# Reshaping a minibinder against a Gemmataceae TIGR03066 family protein

The target, a TIGR03066 family protein from Gemmataceae, possibly a single domain of it: MKRFAAVVIALAVVGIARAEEKANPTGTWKWTTEFGGKKRETTLKLKLEGDKLTGSMPGRQNTETKIENGTFKNGEVSFTVTREFQGNKVTSKYTAKITGDTMKGTIETERDGKTQKRDFEAKRATD

The starting minibinder, 65 residues long: SNFSDWSPEELYDAALILVQQAARRMRRMGMSPDEARAAIQAYYKDEEDEDLRAAVAEVLNEEFN

Computed backbone of the complex, before any changes:
């Protein structure tokens, strides 16, 4: 009984560990947002140093916004981007799974006291 | 506007909030949904930031159509 349970647990653990070992968040990531019939590219730069995830989002005017609260666990990145406008803070939370050269997840932005989610799918840029 | 250094993804976030705030104000003024959409659209027609203008137009289409 214990040997059977140990085999099942070991297979699950190996599967999780292998997915995490293959996932590498470090790099430049790009995705497209389309509005007004025009595709616009957003860039995200990430770096994993040990268990610390840092990064930035280049803006349209040669500036970069640093990400905050970056984590990488079980193949998943999580971070926030905070902006101020009109006397308010706007925080967007990014959560995404990395599989090879693909980062797929959601962006959560608060609106009317409710969280609004949208999907995004980024590809690793070749440098 | 003060969004010139925002990424495209962040501009979409800004547009969501801007339209929400304007729509709330116009509903309090007694505007119908169609009147509010047209007023917001007219207000942003002269926005110099083409990307912000396009993002607002996209959000208006999502919210009112």
């Amino acid at each position: 009984m214990k040997r059977f349970a140990a085999v099942v647990i070991a297979l699950a653990v190996v599967g999780i560990a292998r997915a995490e070992e293959k996932a590498n968040p470090t790099g430049t990531w790009k995705w497209t947002t389309e509005f007004g019939g025009k595709k616009r590219e957003t860039t995200l730069k990430l770096k994993l140093e040990g268990d610390k995830l840092t990064g930035s989002m280049p803006g349209r005017q040669n500036t970069e916004t640093k990400i905050e609260n970056g984590t990488f666990k079980n193949g998943e990145v999580s971070f926030t981007v905070t902006r101020e406008f009109q006397g308010n803070k706007v925080t967007s939370k990014y959560t995404a799974k990395i599989t090879g050269d693909t980062m797929k997840g959601t962006i959560e932005t608060e609106r009317d006291g409710k969280t609004q989610k949208r999907d995004f799918e980024a590809k690793r840029a070749t440098d | 506007s003060n969004f010139s250094d925002w990424s495209p993804e962040e501009l979409y976030d800004a547009a969501l909030i801007l339209v929400q705030q304007a729509a709330r104000r116009m509903r309090r003024m007694g505007m119908s949904p169609d009147e509010a959409r047209a007023a917001i659209q007219a207000y942003y027609k002269d926005e110099e930031d083409e990307d912000l203008r396009a993002a607002v137009a996209e959000v208006l289409n999502e919210e009112f159509n």

The site is mostly β-strand, with the target's Phe35, Phe85, Met57 and Val90 set among arginines 40, 60, 83, 111 and 118. The binder meets it chiefly with its N-terminal loop, first helix and third helix. All structures and changes in binding described here are computed, not measured.

## 1. Binder positions 3 and 12

After changing Phe3 to Leu and Tyr12 to Asp, the binder is predicted to bind far less readily. In the starting design, Phe3 rests on the target's Phe85 and Tyr12 on its Arg118. The variant has no reliable docked position, so losing these rings is a plausible cause, but the blame cannot be divided.

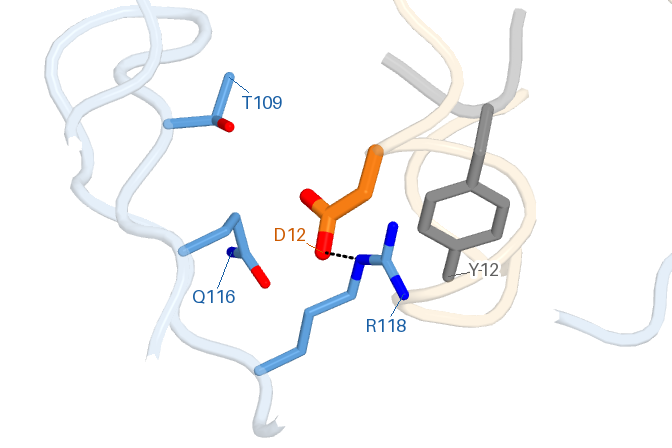
Tyr12 to Asp, with the old side chain in gray, the new one in orange, and the target's Thr109, Gln116 and Arg118 in blue. Each close-up shows one of several predicted models, with close polar atoms joined by dashes; the text goes by what most predictions agree on, which may be fewer bonds.

## 2. Binder position 63

With Glu63 to Met, the binder appears to bind more tightly in the model. The glutamate forms a salt bridge with the target's Arg111, whereas methionine only grazes its Gln116, which hardly explains a gain. However, the whole binder shifts, and the backbone of its Phe3 and Trp6 now hydrogen-bonds to the target's Arg40. The benefit may lie in this new seating. This becomes the working design.

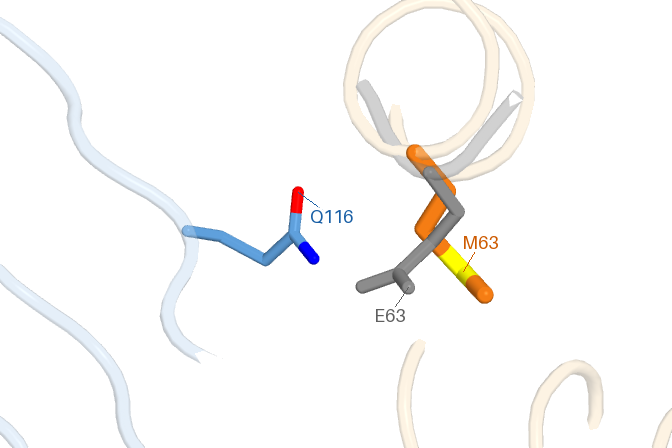
Glu63 to Met near target Gln116, with the old binder laid onto the new pose.

## 3. Binder positions 9 and 54

With Glu9 to Tyr and Ala54 to Ser in place, the binder is predicted to fall far short of the working design. Glu9 hydrogen-bonds to the target's Thr42 and lies against its Met57 and Arg83; tyrosine turns instead to Thr33, Ile107 and Arg118. Ser54 also lets go of the target's Phe35, which alanine touches. Either loss could matter.

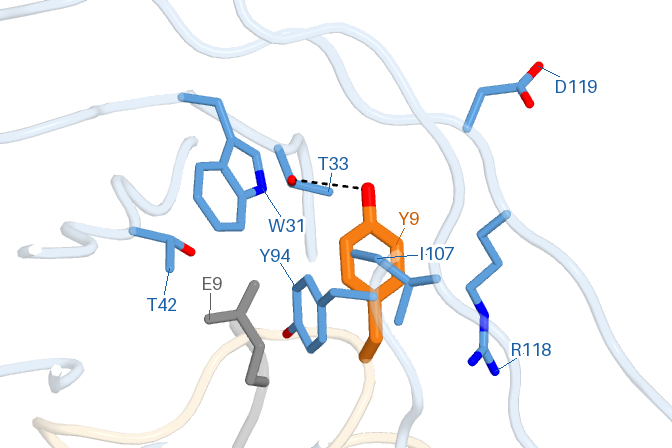
Glu9 to Tyr, with target residues including Thr33, Thr42, Ile107 and Arg118.

## 4. Binder position 58

Glu58 to Ala gives a binder computed to be on par with the working design. Both side chains rest against the target's Phe35, so the carboxylate seems to add little beside this ring. Glu58 stays.

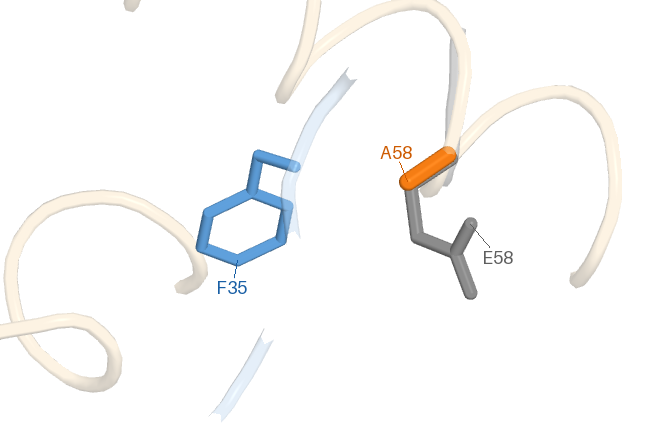
Glu58 to Ala beside target Phe35.

## 5. Binder position 14

Change Ala14 to Gly, and the binder is expected to bind less readily. The alanine methyl sits on the target's Phe85, which glycine scarcely reaches. Glycine also favors a helix less than alanine does, so both packing and helix stability may suffer.

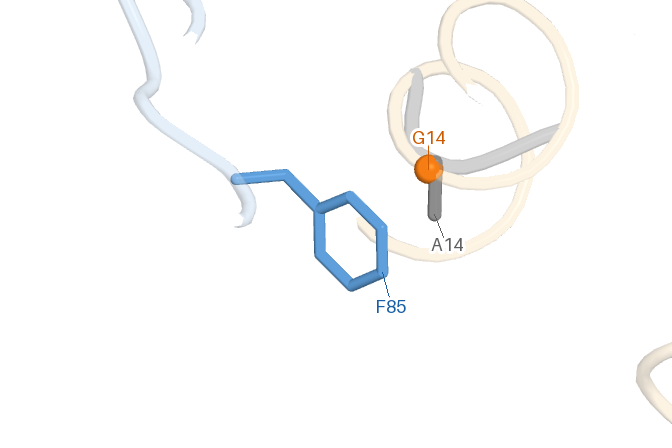
Ala14 to Gly beside target Phe85.

## 6. Binder position 20

With Gln20 to Glu, predicted binding is about as tight as before. A hydrogen bond to the target's Arg111 becomes a salt bridge, while the binder's Ile17 loses touch with that arginine. The charge may only replace what the amide already supplies, and Gln20 is retained.

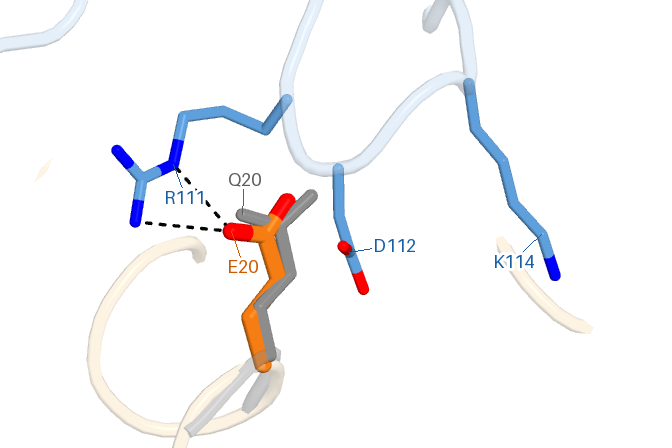
Gln20 to Glu, with target Arg111, Asp112 and Lys114.

## 7. Binder positions 3 and 12

With Phe3 to Leu and Tyr12 to Glu, the binder underperforms the working design by a wide predicted margin. Tyr12 spans the target's Phe35, Thr109 and Arg118, while glutamate keeps only Phe35. The binder shifts, and Leu3 lands on the target's Phe85, its backbone bonding to Arg60 instead of Arg40. As in the first variant, an acid seems a poor substitute for the ring at 12, though both variants also carry Leu3.

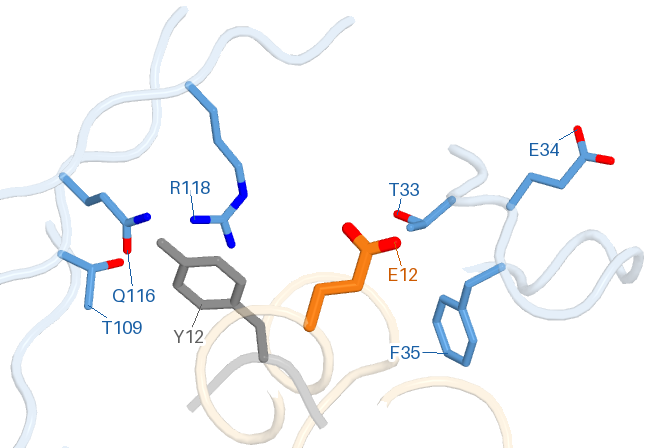
Tyr12 to Glu, with target residues including Phe35, Thr109 and Arg118.

## 8. Binder positions 9 and 10

Glu9 to Asp with Glu10 to Arg makes what is likely a far poorer binder, and the model cannot place it with confidence. In the working design, Glu10 both salt-bridges to the target's Arg60 and hydrogen-bonds to its backbone. An arginine there would face a like charge, and the shorter Asp9 might not reach the target's Thr42. Their effects cannot be separated.

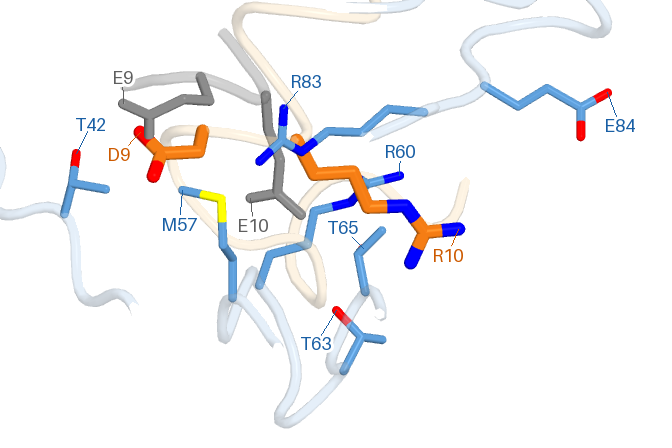
Glu9 to Asp and Glu10 to Arg, laid onto the earlier design's pose, with target residues including Thr42, Met57, Arg60 and Arg83.

## 9. Binder positions 21 and 58

After Gln21 to Met and Glu58 to Val, the binder is predicted to bind much as before. Methionine, like glutamine, just brushes the target's Asn88 and Arg111, and valine keeps the contact with its Phe35. The added hydrophobicity finds no new partner, and neither change is kept.

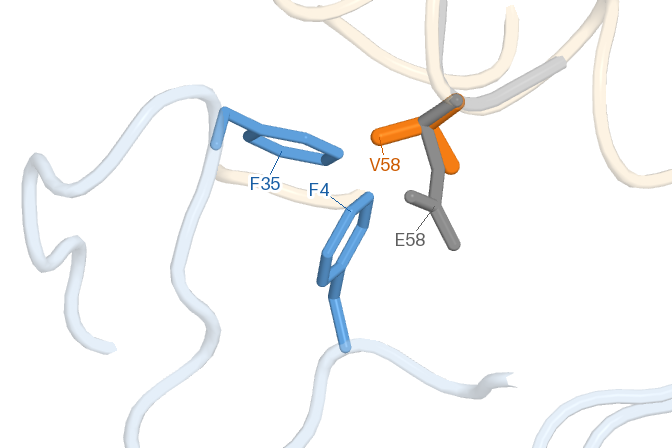
Glu58 to Val, with target Phe4 and Phe35.

## 10. Binder position 9

With Glu9 to Leu, the modelled binding is far weaker. Leucine fits against the same target residues, Thr42, Met57 and Arg83, but has no charge and cannot hydrogen-bond to Thr42. The binder's N-terminal loop also loses its backbone bonds to the target's Arg40. This single change suggests that filling the space is not enough: the position seems to need a carboxylate, probably at glutamate's reach.

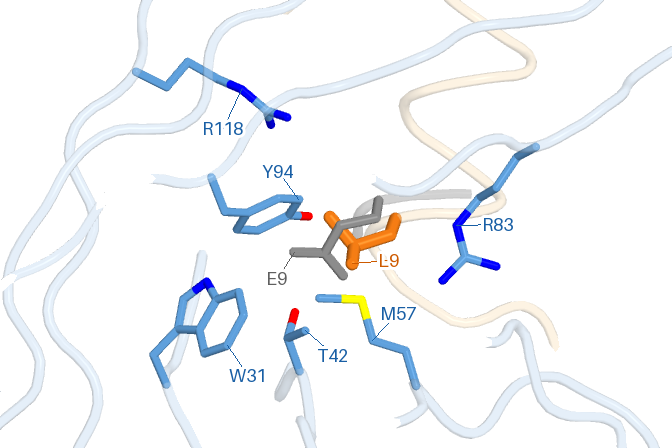
Glu9 to Leu, with target residues including Thr42, Met57 and Arg83.

## 11. Binder position 17

With Ile17 to Thr in place, the binder is predicted to trail the working design. Isoleucine contacts the target's Phe85, Asn88, Val90 and Arg111. Threonine gains a hydrogen bond to Asn88 but gives up Val90 and Arg111, and the N-terminal bonds to the target's Arg40 disappear. The new polar contact apparently does not repay the lost packing.

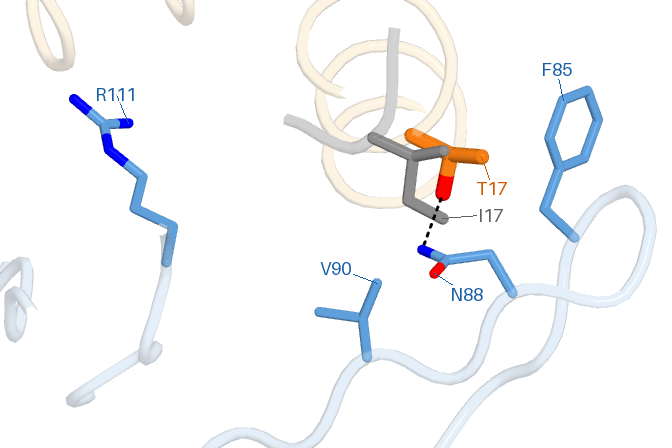
Ile17 to Thr among target Phe85, Asn88, Val90 and Arg111.

## 12. Binder positions 62 and 63

Glu62 to Leu with Met63 to Tyr is expected to leave the binder level with the working design. Position 62 gives up its contact with the target's Arg118 and only skims Gln116, while Tyr63 lightly touches the target's Asp112, Lys114 and Gln116. Neither new side chain settles firmly, and the pair is set aside.

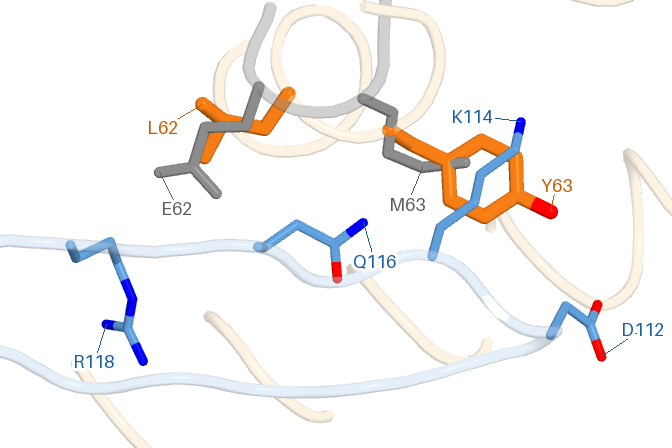
Met63 to Tyr and Glu62 to Leu, with target Asp112, Lys114, Gln116 and Arg118.

## 13. Binder positions 12 and 63

Change Tyr12 to Trp and Met63 to Tyr, and the binder is predicted to bind more readily. Tryptophan keeps the target's Phe35 and Arg118 and trades Thr109 for Gln116; a broad indole suits both aromatic and arginine neighbors. Tyr63 now lies against the target's Arg111 and hydrogen-bonds to it through its own backbone.

Tyr63 brought no gain alongside Leu62, which hints at a role for Trp12, but neither change is tested alone. Both enter the working design.

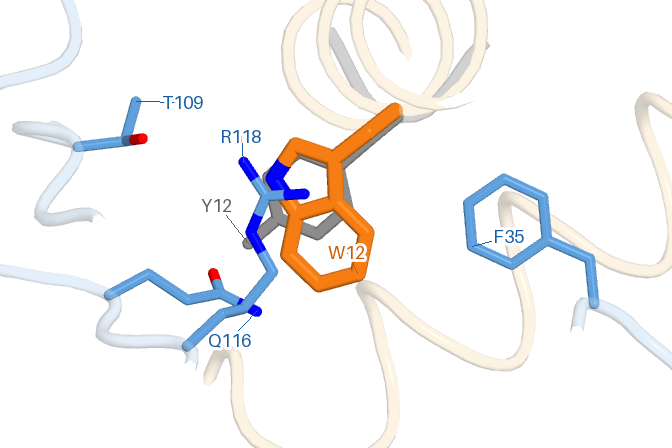
Tyr12 to Trp, with target Phe35, Thr109, Gln116 and Arg118.

## 14. Binder position 58

With Glu58 to Tyr, the computed binding is tighter. Tyrosine keeps the target's Phe35 and extends to its Thr33. Alanine and valine, tried on the earlier working design, touched only Phe35 and brought no gain, so the ring's greater coverage is a reasonable explanation. Tyr58 is carried forward.

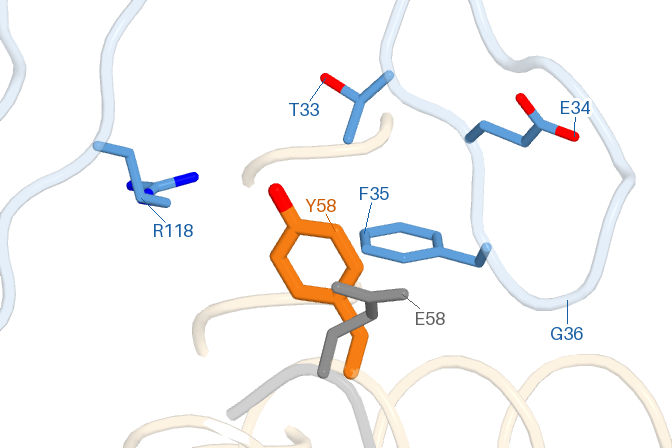
Glu58 to Tyr, with target residues including Thr33 and Phe35.

## 15. Binder position 11

With Leu11 to Ser in place, the binder falls far below the working design in predicted binding. Leucine nestles against the target's Phe35 and Arg40, whereas serine loses Phe35 and hardly meets Arg40. The binder shifts, and its N-terminal backbone bonds to that arginine break. Leucine's nonpolar bulk probably helps seat this end of the helix.

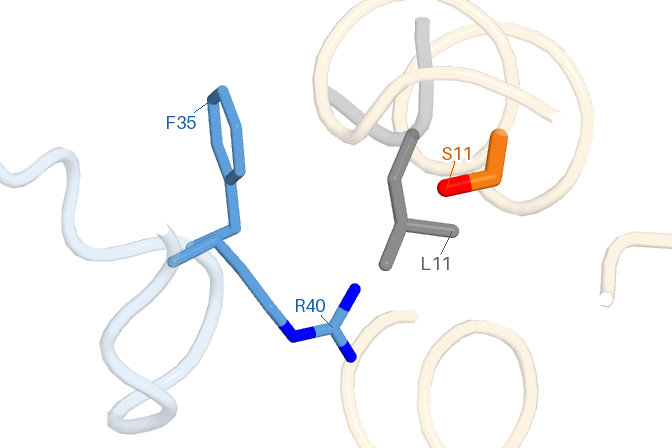
Leu11 to Ser beside target Phe35 and Arg40.

## 16. Binder position 6

Trp6 to Asp yields a binder predicted to match the working design. Tryptophan lies against the target's Arg60 and Phe85, with its backbone bonded to Arg40. Aspartate keeps only Arg60 but forms a salt bridge with it, while the binder's Phe3 moves onto the target's Phe85. These gains may offset the losses. Trp6 stays.

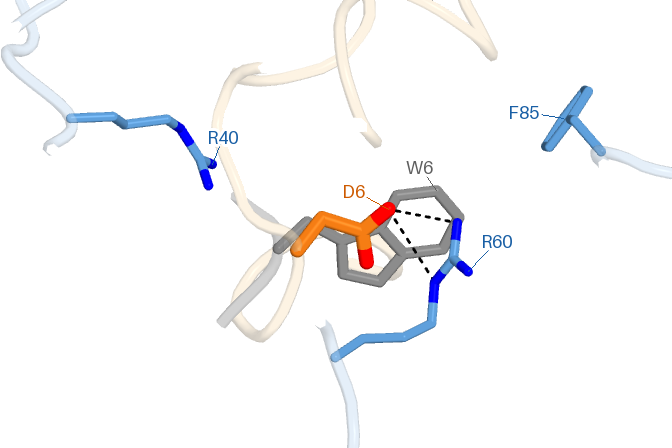
Trp6 to Asp, with target Arg40, Arg60 and Phe85.

## 17. Binder position 55

After Ala55 to Val, the binder is expected to bind less readily. Valine still touches the target's Phe35, but the binder's Tyr58 loses both that ring and the target's Thr33. The branched side chain probably crowds a spot where a methyl fits, so Ala55 is retained.

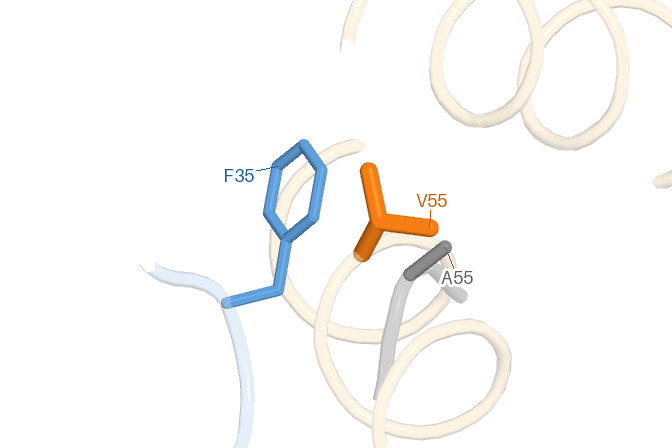
Ala55 to Val beside target Phe35.

## The best design

The best design is variant 14, which differs from the start by Tyr12 to Trp, Glu58 to Tyr and Glu63 to Tyr, the last by way of methionine. It is predicted to bind far better than the starting design, with a confidently modelled interface.

Its sequence: SNFSDWSPEELWDAALILVQQAARRMRRMGMSPDEARAAIQAYYKDEEDEDLRAAVAYVLNEYFN

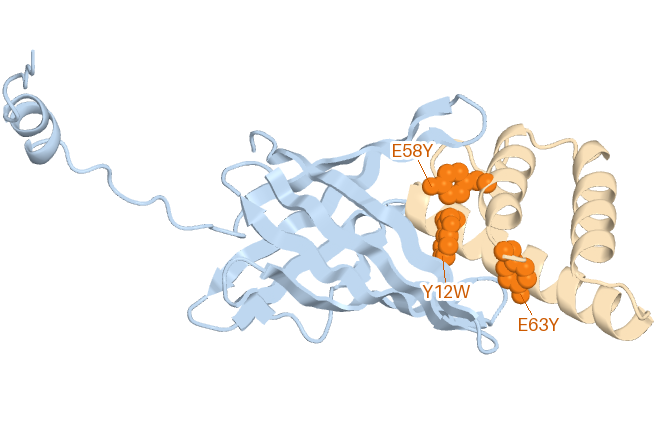
The whole final complex, with the target in pale blue, the binder in pale orange and the side chains that differ from the start as orange spheres.

## What this target wants

The predictions favor nonpolar cover over the target's two phenylalanines. Its Phe35 takes the binder's Leu11, a large aromatic at 12 and tyrosine at 58, with small alanines at 54 and 55 alongside. Its Phe85 takes the binder's Ala14 and Ile17, the latter also reaching the target's Val90.

The favored polar anchor is the binder's Glu9, bonded to the target's Thr42. The binder's Glu10, Asp13 and Asp51 pair with the target's Arg60, Arg83 and Arg40, though none is tested alone. Binder positions 6, 20 and 21 look more tolerant, and at 63 the predictions favor an uncharged side chain over the original salt bridge.

They argue against replacing Glu9, shrinking Leu11, Ala14 or Ile17, or enlarging Ala55. Less certainly, because the evidence comes from paired changes, they also discourage an acid at binder position 12 and a positive charge at 10.